Substitutions in a minibinder against an MmcQ family protein

Our starting design is a helical minibinder of 67 residues. Its second helix lies across a patch of loops and strands on the target, an MmcQ family protein, with the following loop and third helix adding contacts alongside.

Target sequence: MGTLFPASSSAKMNKGEKMFLEHYFDRYTFQPEKGLAYGFEKREAGYAYQCPVLSDTFLLKVSVCDRKISFQVYDQDTGDEYIQIHQEQLQGNFVGQVREACHESLARIRQACFEVEEFLYPQAKRLMAYISLHYQGTIEYLWERSPESGAIRHRDTLKWYGVFMTIDWKKLDAGKSGKIEVLNVKSDQVAHFIQQKGIYPAFHMNKKYWVSIPLDGTIADEELFALVDSSWQLTKKGK

Starting binder: SEAAERLKDRLRSQGVELSADDEIALDQAFNDDLFDDEVIEMLVEILREDNPDVDPNRLRRILREAR

Structure prediction before any mutation:
Amino acid sequence: MGTLFPASSSAKMNKGEKMFLEHYFDRYTFQPEKGLAYGFEKREAGYAYQCPVLSDTFLLKVSVCDRKISFQVYDQDTGDEYIQIHQEQLQGNFVGQVREACHESLARIRQACFEVEEFLYPQAKRLMAYISLHYQGTIEYLWERSPESGAIRHRDTLKWYGVFMTIDWKKLDAGKSGKIEVLNVKSDQVAHFIQQKGIYPAFHMNKKYWVSIPLDGTIADEELFALVDSSWQLTKKGK
Amino acid sequence: SEAAERLKDRLRSQGVELSADDEIALDQAFNDDLFDDEVIEMLVEILREDNPDVDPNRLRRILREAR
Repeated sequence: MGTLFPASSSAKMNKGEKMFLEHYFDRYTFQPEKGLAYGFEKREAGYAYQCPVLSDTFLLKVSVCDRKISFQVYDQDTGDEYIQIHQEQLQGNFVGQVREACHESLARIRQACFEVEEFLYPQAKRLMAYISLHYQGTIEYLWERSPESGAIRHRDTLKWYGVFMTIDWKKLDAGKSGKIEVLNVKSDQVAHFIQQKGIYPAFHMNKKYWVSIPLDGTIADEELFALVDSSWQLTKKGK
Repeated sequence: SEAAERLKDRLRSQGVELSADDEIALDQAFNDDLFDDEVIEMLVEILREDNPDVDPNRLRRILREAR
């Protein structure tokens, strides 16, 4: 190693460029027990794994920290990072082979060490477990143009006691950003509830009788489930 | 519901663009069985966000005929 050049190259990628497989692990959560079984090593700040790709020509290094995965590819002869993998304009046969080999290795890692998540937020998962247990309910995805939104309906009358939506946070609260999973429920106390932190006037629907609850944990599970129970009772028996 | 789909078709035939969220709002209005004047005004407001050039009185008429 010991060179007369700076530790970092001035030929680094432009920060604005799209990274190779940038979103490949979106909606996947690392499972430490599966990762360790696969060969990941625990570090102070997470987990690390590495493997050769393309007949030992390159080394793929993978890190998982705080639910985020990152990876780098190194040329084993020079020790330099192979940043060409991220440069979309490079379309030669050789860089294509490196991309394919890395993709195959990352695909095996994702399949063996990660679980797919149906929901973005853990509270949404707990909500559906509650609804399934107590009302034998499920999210029914009724809208082809909004496949991550659905109705939660009484089994006998098909009346809705919940509407599950994945929306931009800013549509409920201008000071917030990113995606949020929201439950809309019917209430006979809308004016009271919308004064509370974590409960909003219903998004894009009847604000007189419905409220929107972001499923980010601001409202405790007990209060959320009580609101579901109230909505179920208000919509029971065809009304 | 079949009534909600007819309303959506009627709105589209009148040149009204319906976003995915607009479709959910319209479906919910019929499920609630509360399609009063206050709900109609709320739906007009919602629909005009995506259709600022559409006459609000025309939207009111279409929505009233659907209830």

Residues numbered up to 67 here are the binder's, and all higher numbers are the target's. The site offers aromatic side chains, including Trp143, Trp160, His204 and Trp210, among positive ones such as Arg145, Lys159 and Lys186. Each variant is made from the working design, meaning the best so far, and compared with it. All structures and outcomes are predictions from a model, and none has been tested at the bench.

Q: Ile24, in the second helix, rests against the target's Trp143 and Met165. Does I24K compromise binding relative to the starting design?

A: Yes, it is predicted to compromise it severely, and the binder can no longer be placed reliably. The likely cost is burying a charge against nonpolar side chains.

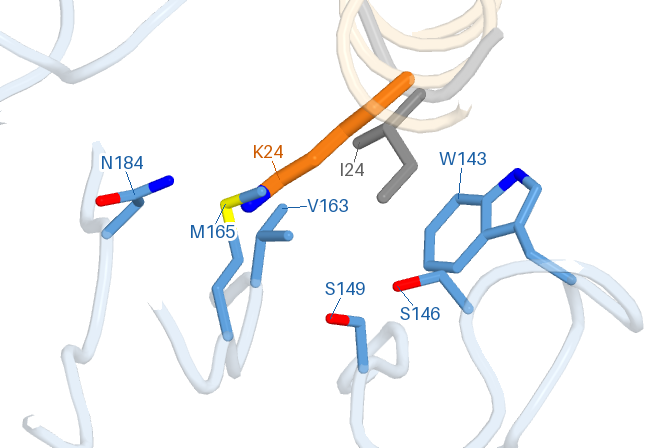
I24K is overlaid on the earlier pose near Trp143 and Met165, with the old side chain gray, the new one orange and target residues blue. The close-ups each come from a single predicted structure, whose polar contacts are dashed; the description keeps to bonds found in a majority of the models.

Q: Asp21, in the same helix, forms a salt bridge with Lys171 and touches Phe203 and His204. Is binding diminished in the D21E variant?

A: No, predicted binding is undiminished. Glutamate keeps the charge and the same partners, so its extra length seems to matter little. With no gain, the working design stays as it is.

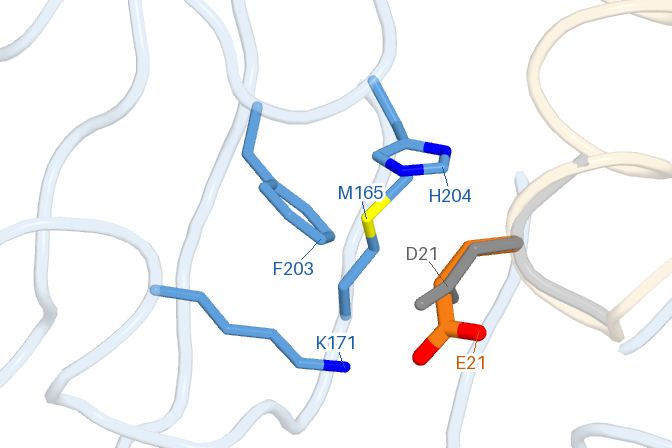
D21E is shown with the target's Lys171, Phe203 and His204.

Q: Arg10, in the first helix, has no lasting contact with the target. What's the binding verdict on R10H?

A: Indifferent: no real change is predicted. Histidine makes no lasting contact either, as suits a position outside the interface, and we keep arginine.

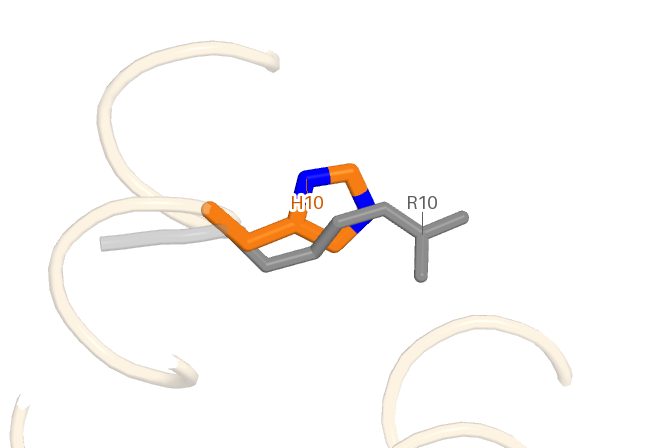
R10H is shown with no target residue near enough to draw.

Q: Ile24 meets Trp143 and Met165, while Glu38, in the third helix, lies against Lys208 and pairs with its charge. Is I24F with E38W harmful or helpful to the complex?

A: Very harmful, the model predicts, and no dependable pose emerges. Phenylalanine may be too bulky, and tryptophan cannot form the salt bridge, but we cannot divide the blame.

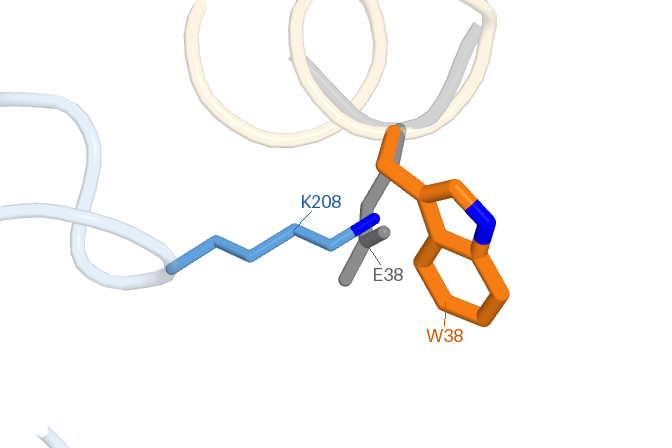
E38W is overlaid on the earlier pose beside the target's Lys208.

Q: Leu34, in the loop after the second helix, leans on Tyr209. Does L34Y compromise binding?

A: No, it roughly matches the working design in predicted binding. Tyrosine also leans on Tyr209, apparently adding nothing with its ring, so leucine stays.

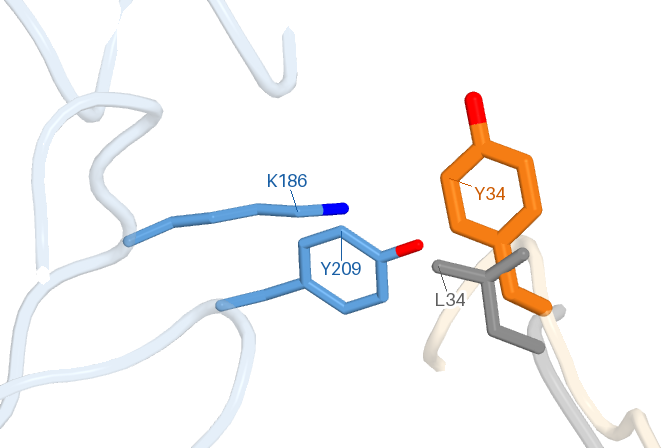
L34Y is shown with the target's Tyr209 and Lys186.

Q: In the second helix, Gln28 touches Trp160, Met205 and Trp210. Asp32 forms a salt bridge with Lys186 and lies against Trp210, hydrogen-bonding to it. Is binding diminished in the variant with Q28R and D32M?

A: Yes, greatly diminished in the prediction, which leaves the binder's placement uncertain. Removing an acid and adding a base plausibly suits this lysine-rich surface poorly, though neither substitution is tested alone.

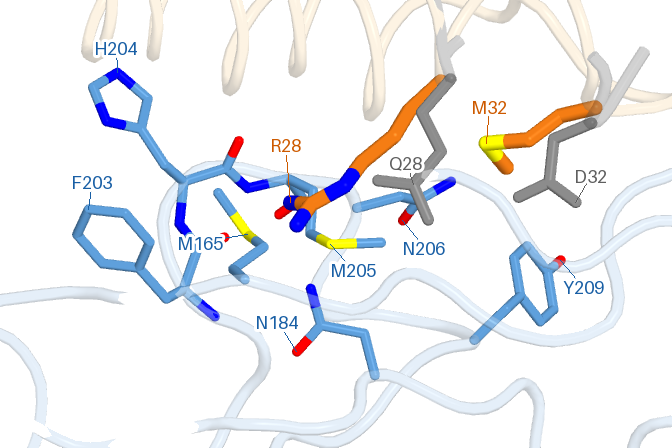
Q28R and D32M are overlaid on the earlier pose near His204, Met205 and Tyr209.

Q: Ala25 touches His204, Asp27 hydrogen-bonds to Trp143 and rests on Trp160, Asp32 engages Lys186 and Trp210, and Met42, in the third helix, meets Met205 and Asn206. What's the verdict on A25Y, D27V, D32E and M42L together?

A: Unfavorable: much weaker predicted binding, with no trustworthy pose. Valine cannot make Asp27's hydrogen bond and tyrosine may crowd His204, but any of the four could be responsible.

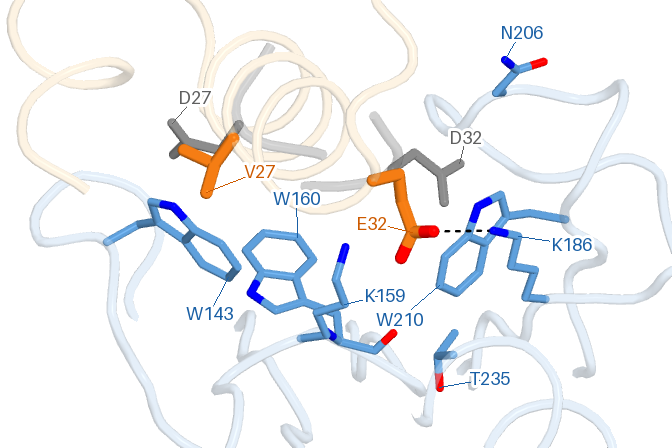
D32E and D27V are shown with the target's Trp143, Trp160, Lys186 and Trp210.

Q: Asp21 contacts Lys171, Phe203 and His204; Ala25 touches His204; Gln28 meets Trp160, Met205 and Trp210; and Leu47, in the third helix, has no regular target partner. Are D21E, A25L, Q28G and L47I harmful or helpful?

A: Helpful, by prediction, and all four enter the working design. Leu25 reaches Met205 as well as His204, whereas Gly28 only grazes Trp160. Glu21 keeps the old contacts, and Ile47 stays off the interface. Since D21E alone is neutral, leucine's added nonpolar contact is an attractive explanation, but an unproven one.

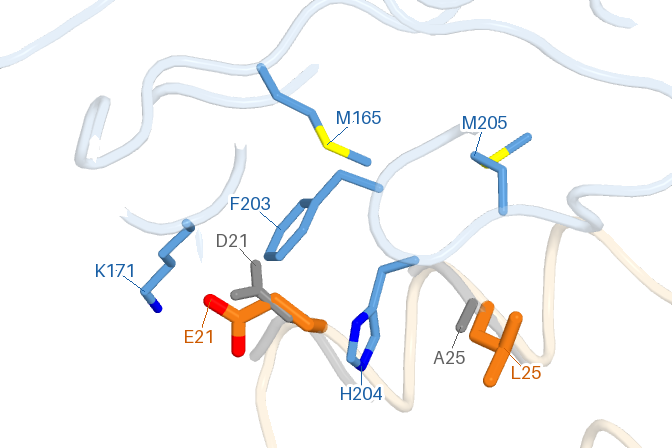
D21E and A25L are shown with the target's Lys171, Phe203, His204 and Met205.

Q: Asn31, late in the second helix, hydrogen-bonds to the backbones of Leu158 and Trp160, bonds through its own backbone to Lys159, and rests against Lys159 and Trp160. Does N31D compromise binding?

A: No, computed binding is about the same, and Asn31 stays. Aspartate loses the Leu158 bond and the packing against Lys159 but keeps the rest, which may be the part that matters.

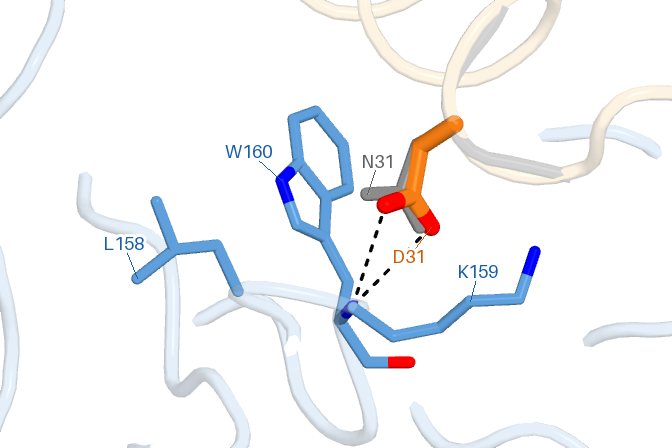
N31D is shown with the target's Leu158, Lys159 and Trp160.

Q: Ala20, early in the second helix, sits against Arg145, and Met42 now rests on Asn206. Is binding diminished in the variant with A20G and M42E?

A: No; it is predicted to be enhanced, and both are carried forward. Gly20 just brushes Arg145 and Ser146, while Glu42 hydrogen-bonds to His204 and forms a salt bridge with Lys207.

Elsewhere, Glu17 pairs with Arg145, the binder's Arg12 no longer sits near that like charge, and Asp36 and the backbone of Leu34 hydrogen-bond to Asn206. Glu21 loses Lys171 and Phe203. Better overall charge matching probably helps, though neither substitution can claim the gain alone.

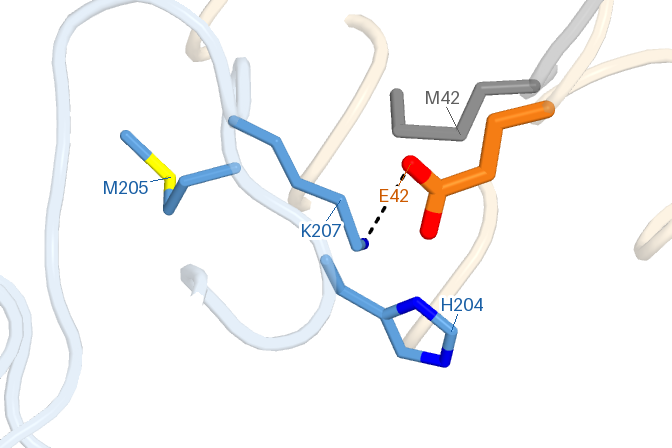
M42E is shown near His204, Met205 and Lys207, with the old binder overlaid on the new pose.

Q: Phe35, in the loop before the third helix, makes no persistent target contact. What's the binding verdict on F35L?

A: Favorable: stronger predicted binding, so Leu35 joins the working design. It has no persistent target contact either. Meanwhile Asn31 loses its Leu158 bond and its packing against Lys159, and Asp32 its packing against Trp210. The contacts do not explain this gain.

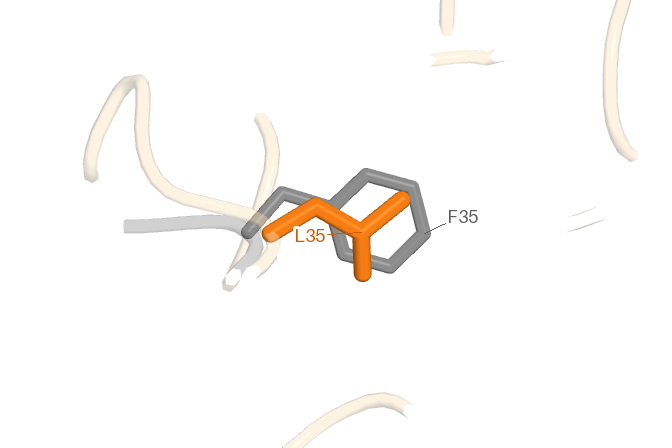
F35L is shown with no target residue close enough to appear.

Q: Gly20 skims Arg145 and Ser146, and Leu25 lies against His204 and Met205. Is G20A with L25S harmful or helpful to the complex?

A: Harmful, in the model. Ala20 packs against Arg145 and Ser146, Ser25 hydrogen-bonds to His204, and Glu21 regains Lys171 and Phe203. However, Arg12 again approaches Arg145, Asp36 loses Asn206 and its salt bridge to Lys208, and Val39 leaves Asn206. The gains apparently cannot repay these changes and the loss of leucine's packing.

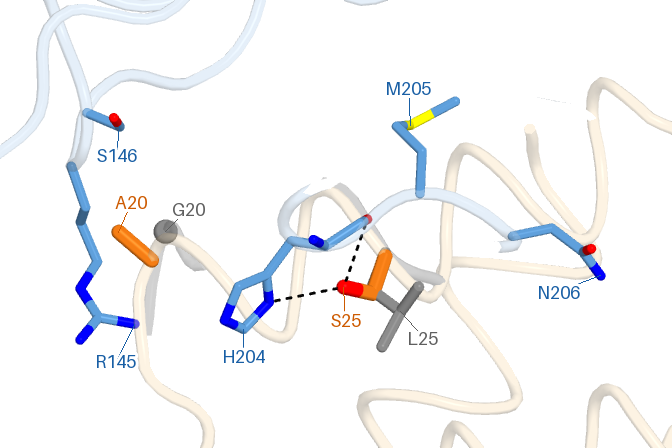
L25S and G20A are shown with the target's Arg145, Ser146, His204 and Met205.

Q: Along the third helix, Val39 touches Asn206, Glu42 pairs with Lys207, Ile46 scarcely reaches His204, and Arg48 has no stable target contact. Do V39I, E42Q, I46M and R48A compromise binding?

A: Yes, they are predicted to compromise it. Ile39 still touches Asn206, Gln42 hydrogen-bonds to the Met205 backbone, Met46 rests on His204, and Ala48 remains uninvolved. The Lys207 salt bridge is gone, as are Asp36's links to Asn206 and Lys208, and those losses may outweigh the added packing.

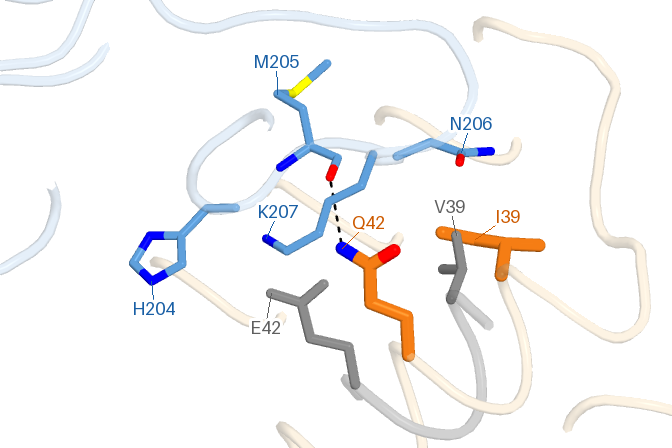
E42Q and V39I are shown with the target's Met205, Asn206 and Lys207.

Q: Ile24 now rests against Trp143 alone. Is binding diminished in the I24H variant?

A: Yes, modelled binding is diminished, even though histidine touches Trp143, Ser146 and Met165 and hydrogen-bonds to Ser146. More contacts need not mean a better fit. As with lysine, burying a polar group here is probably costly.

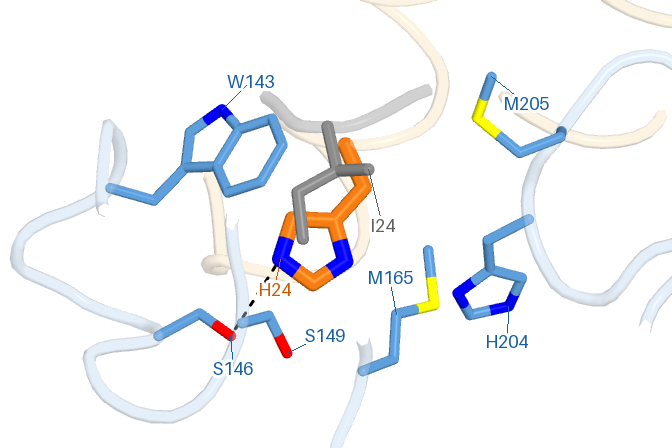
I24H is shown with the target's Trp143, Ser146 and Met165.

Q: With Ile24 on Trp143 and Val39 on Asn206, what's the binding verdict on I24L with V39I?

A: Indifferent: no real change is computed, and neither is adopted. Leu24 meets Trp143 and Met165 and Ile39 keeps Asn206, suggesting that similar aliphatic side chains are tolerated. Leu25 loses Met205 and Glu42 loses its Lys207 salt bridge, so neither contact looks indispensable.

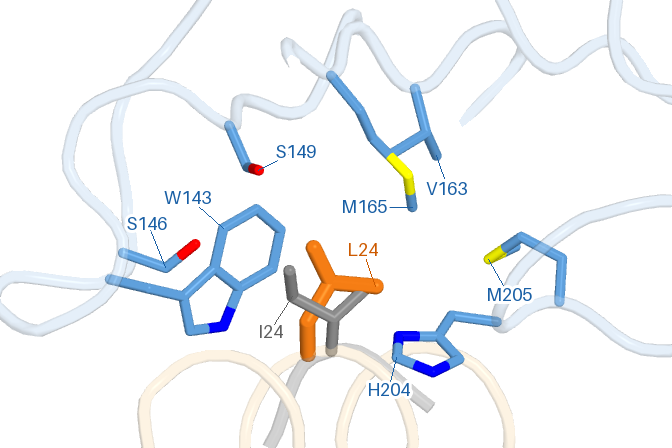
I24L is shown with the target's Trp143, Val163 and Met165.

Q: Leu25 covers His204 and Met205, while Asp27 hydrogen-bonds to Trp143 and touches Trp160. Is L25M with D27W harmful or helpful?

A: Harmful, according to the prediction. Met25 keeps only His204. Trp27 spreads over Leu142, Trp143 and Trp160 without the hydrogen bond, and Glu21 recovers Lys171 and Phe203. Aromatic bulk may be a poor exchange for aspartate's bond and charge, although methionine could share the blame.

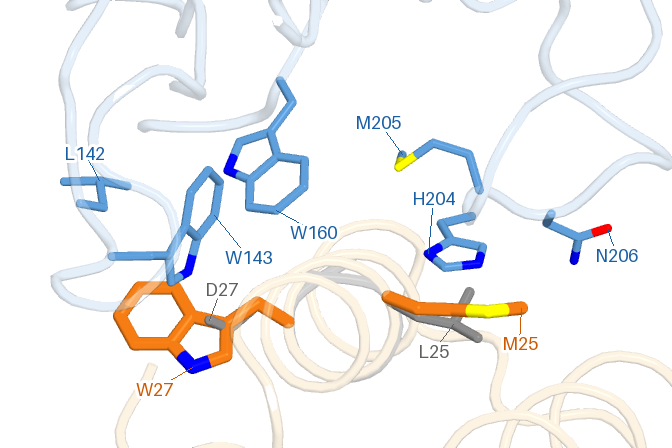
D27W and L25M are shown with the target's Leu142, Trp143, Trp160 and His204.

Q: Glu23, in the second helix, makes only glancing contact with Trp143, and Glu42 pairs with Lys207. Do E23W and E42L compromise binding?

A: Yes, predicted binding falls sharply. Trp23 settles against Trp143 and Glu21 gains a hydrogen bond to His204, but Leu42 loses the salt bridge and hardly reaches His204 and Met205. Removing two acids beside a positive surface is a plausible cause, though their separate effects are unknown.

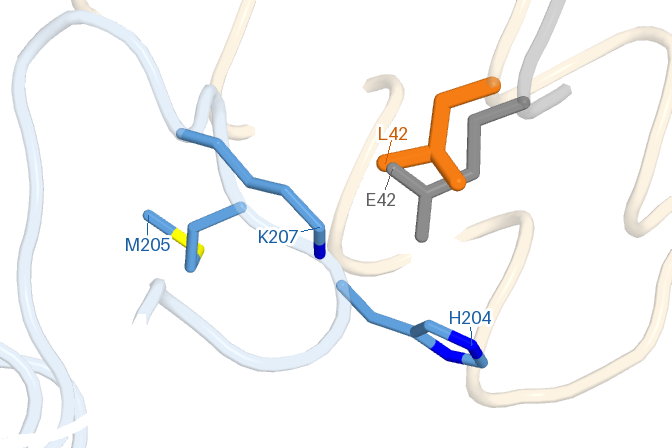
E42L is shown with the target's His204, Met205 and Lys207.

The best design overall is the working design reached with F35L. It carries A20G, D21E, A25L, Q28G, F35L, M42E and L47I, has a confidently modelled interface, and is predicted to bind far better than the start.

Final binder: SEAAERLKDRLRSQGVELSGEDEILLDGAFNDDLLDDEVIEELVEIIREDNPDVDPNRLRRILREAR

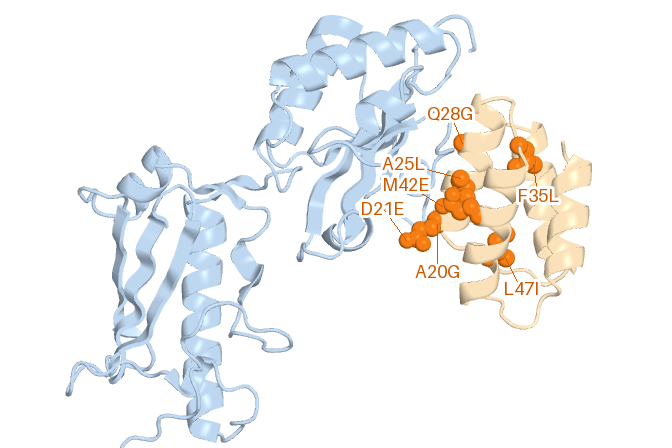
The final complex shows the target in pale blue and the binder in pale orange, with side chains that differ from the start as orange spheres.

So what does this target want from a binder? The predictions favor a second helix with medium-sized aliphatic side chains: isoleucine or leucine at 24 against Trp143, and probably leucine at 25 against His204 and Met205. Beside them, Asp27 hydrogen-bonds to Trp143, and asparagine or aspartate at 31 bonds to the Trp160 backbone. Glycine at 20 and 28 appears in improved designs without being tested alone, while leucine at 35 helps for reasons the contacts leave open.

Around that center, the predictions favor acids facing the target's positive residues: Glu17 to Arg145, Asp32 to Lys186, Asp33 to Lys159, Asp36 to Lys208 and Glu42 to Lys207. They argue against lysine or histidine at 24, and against combinations that trade interface acids for nonpolar or aromatic side chains, even where the replacement touches more of the target.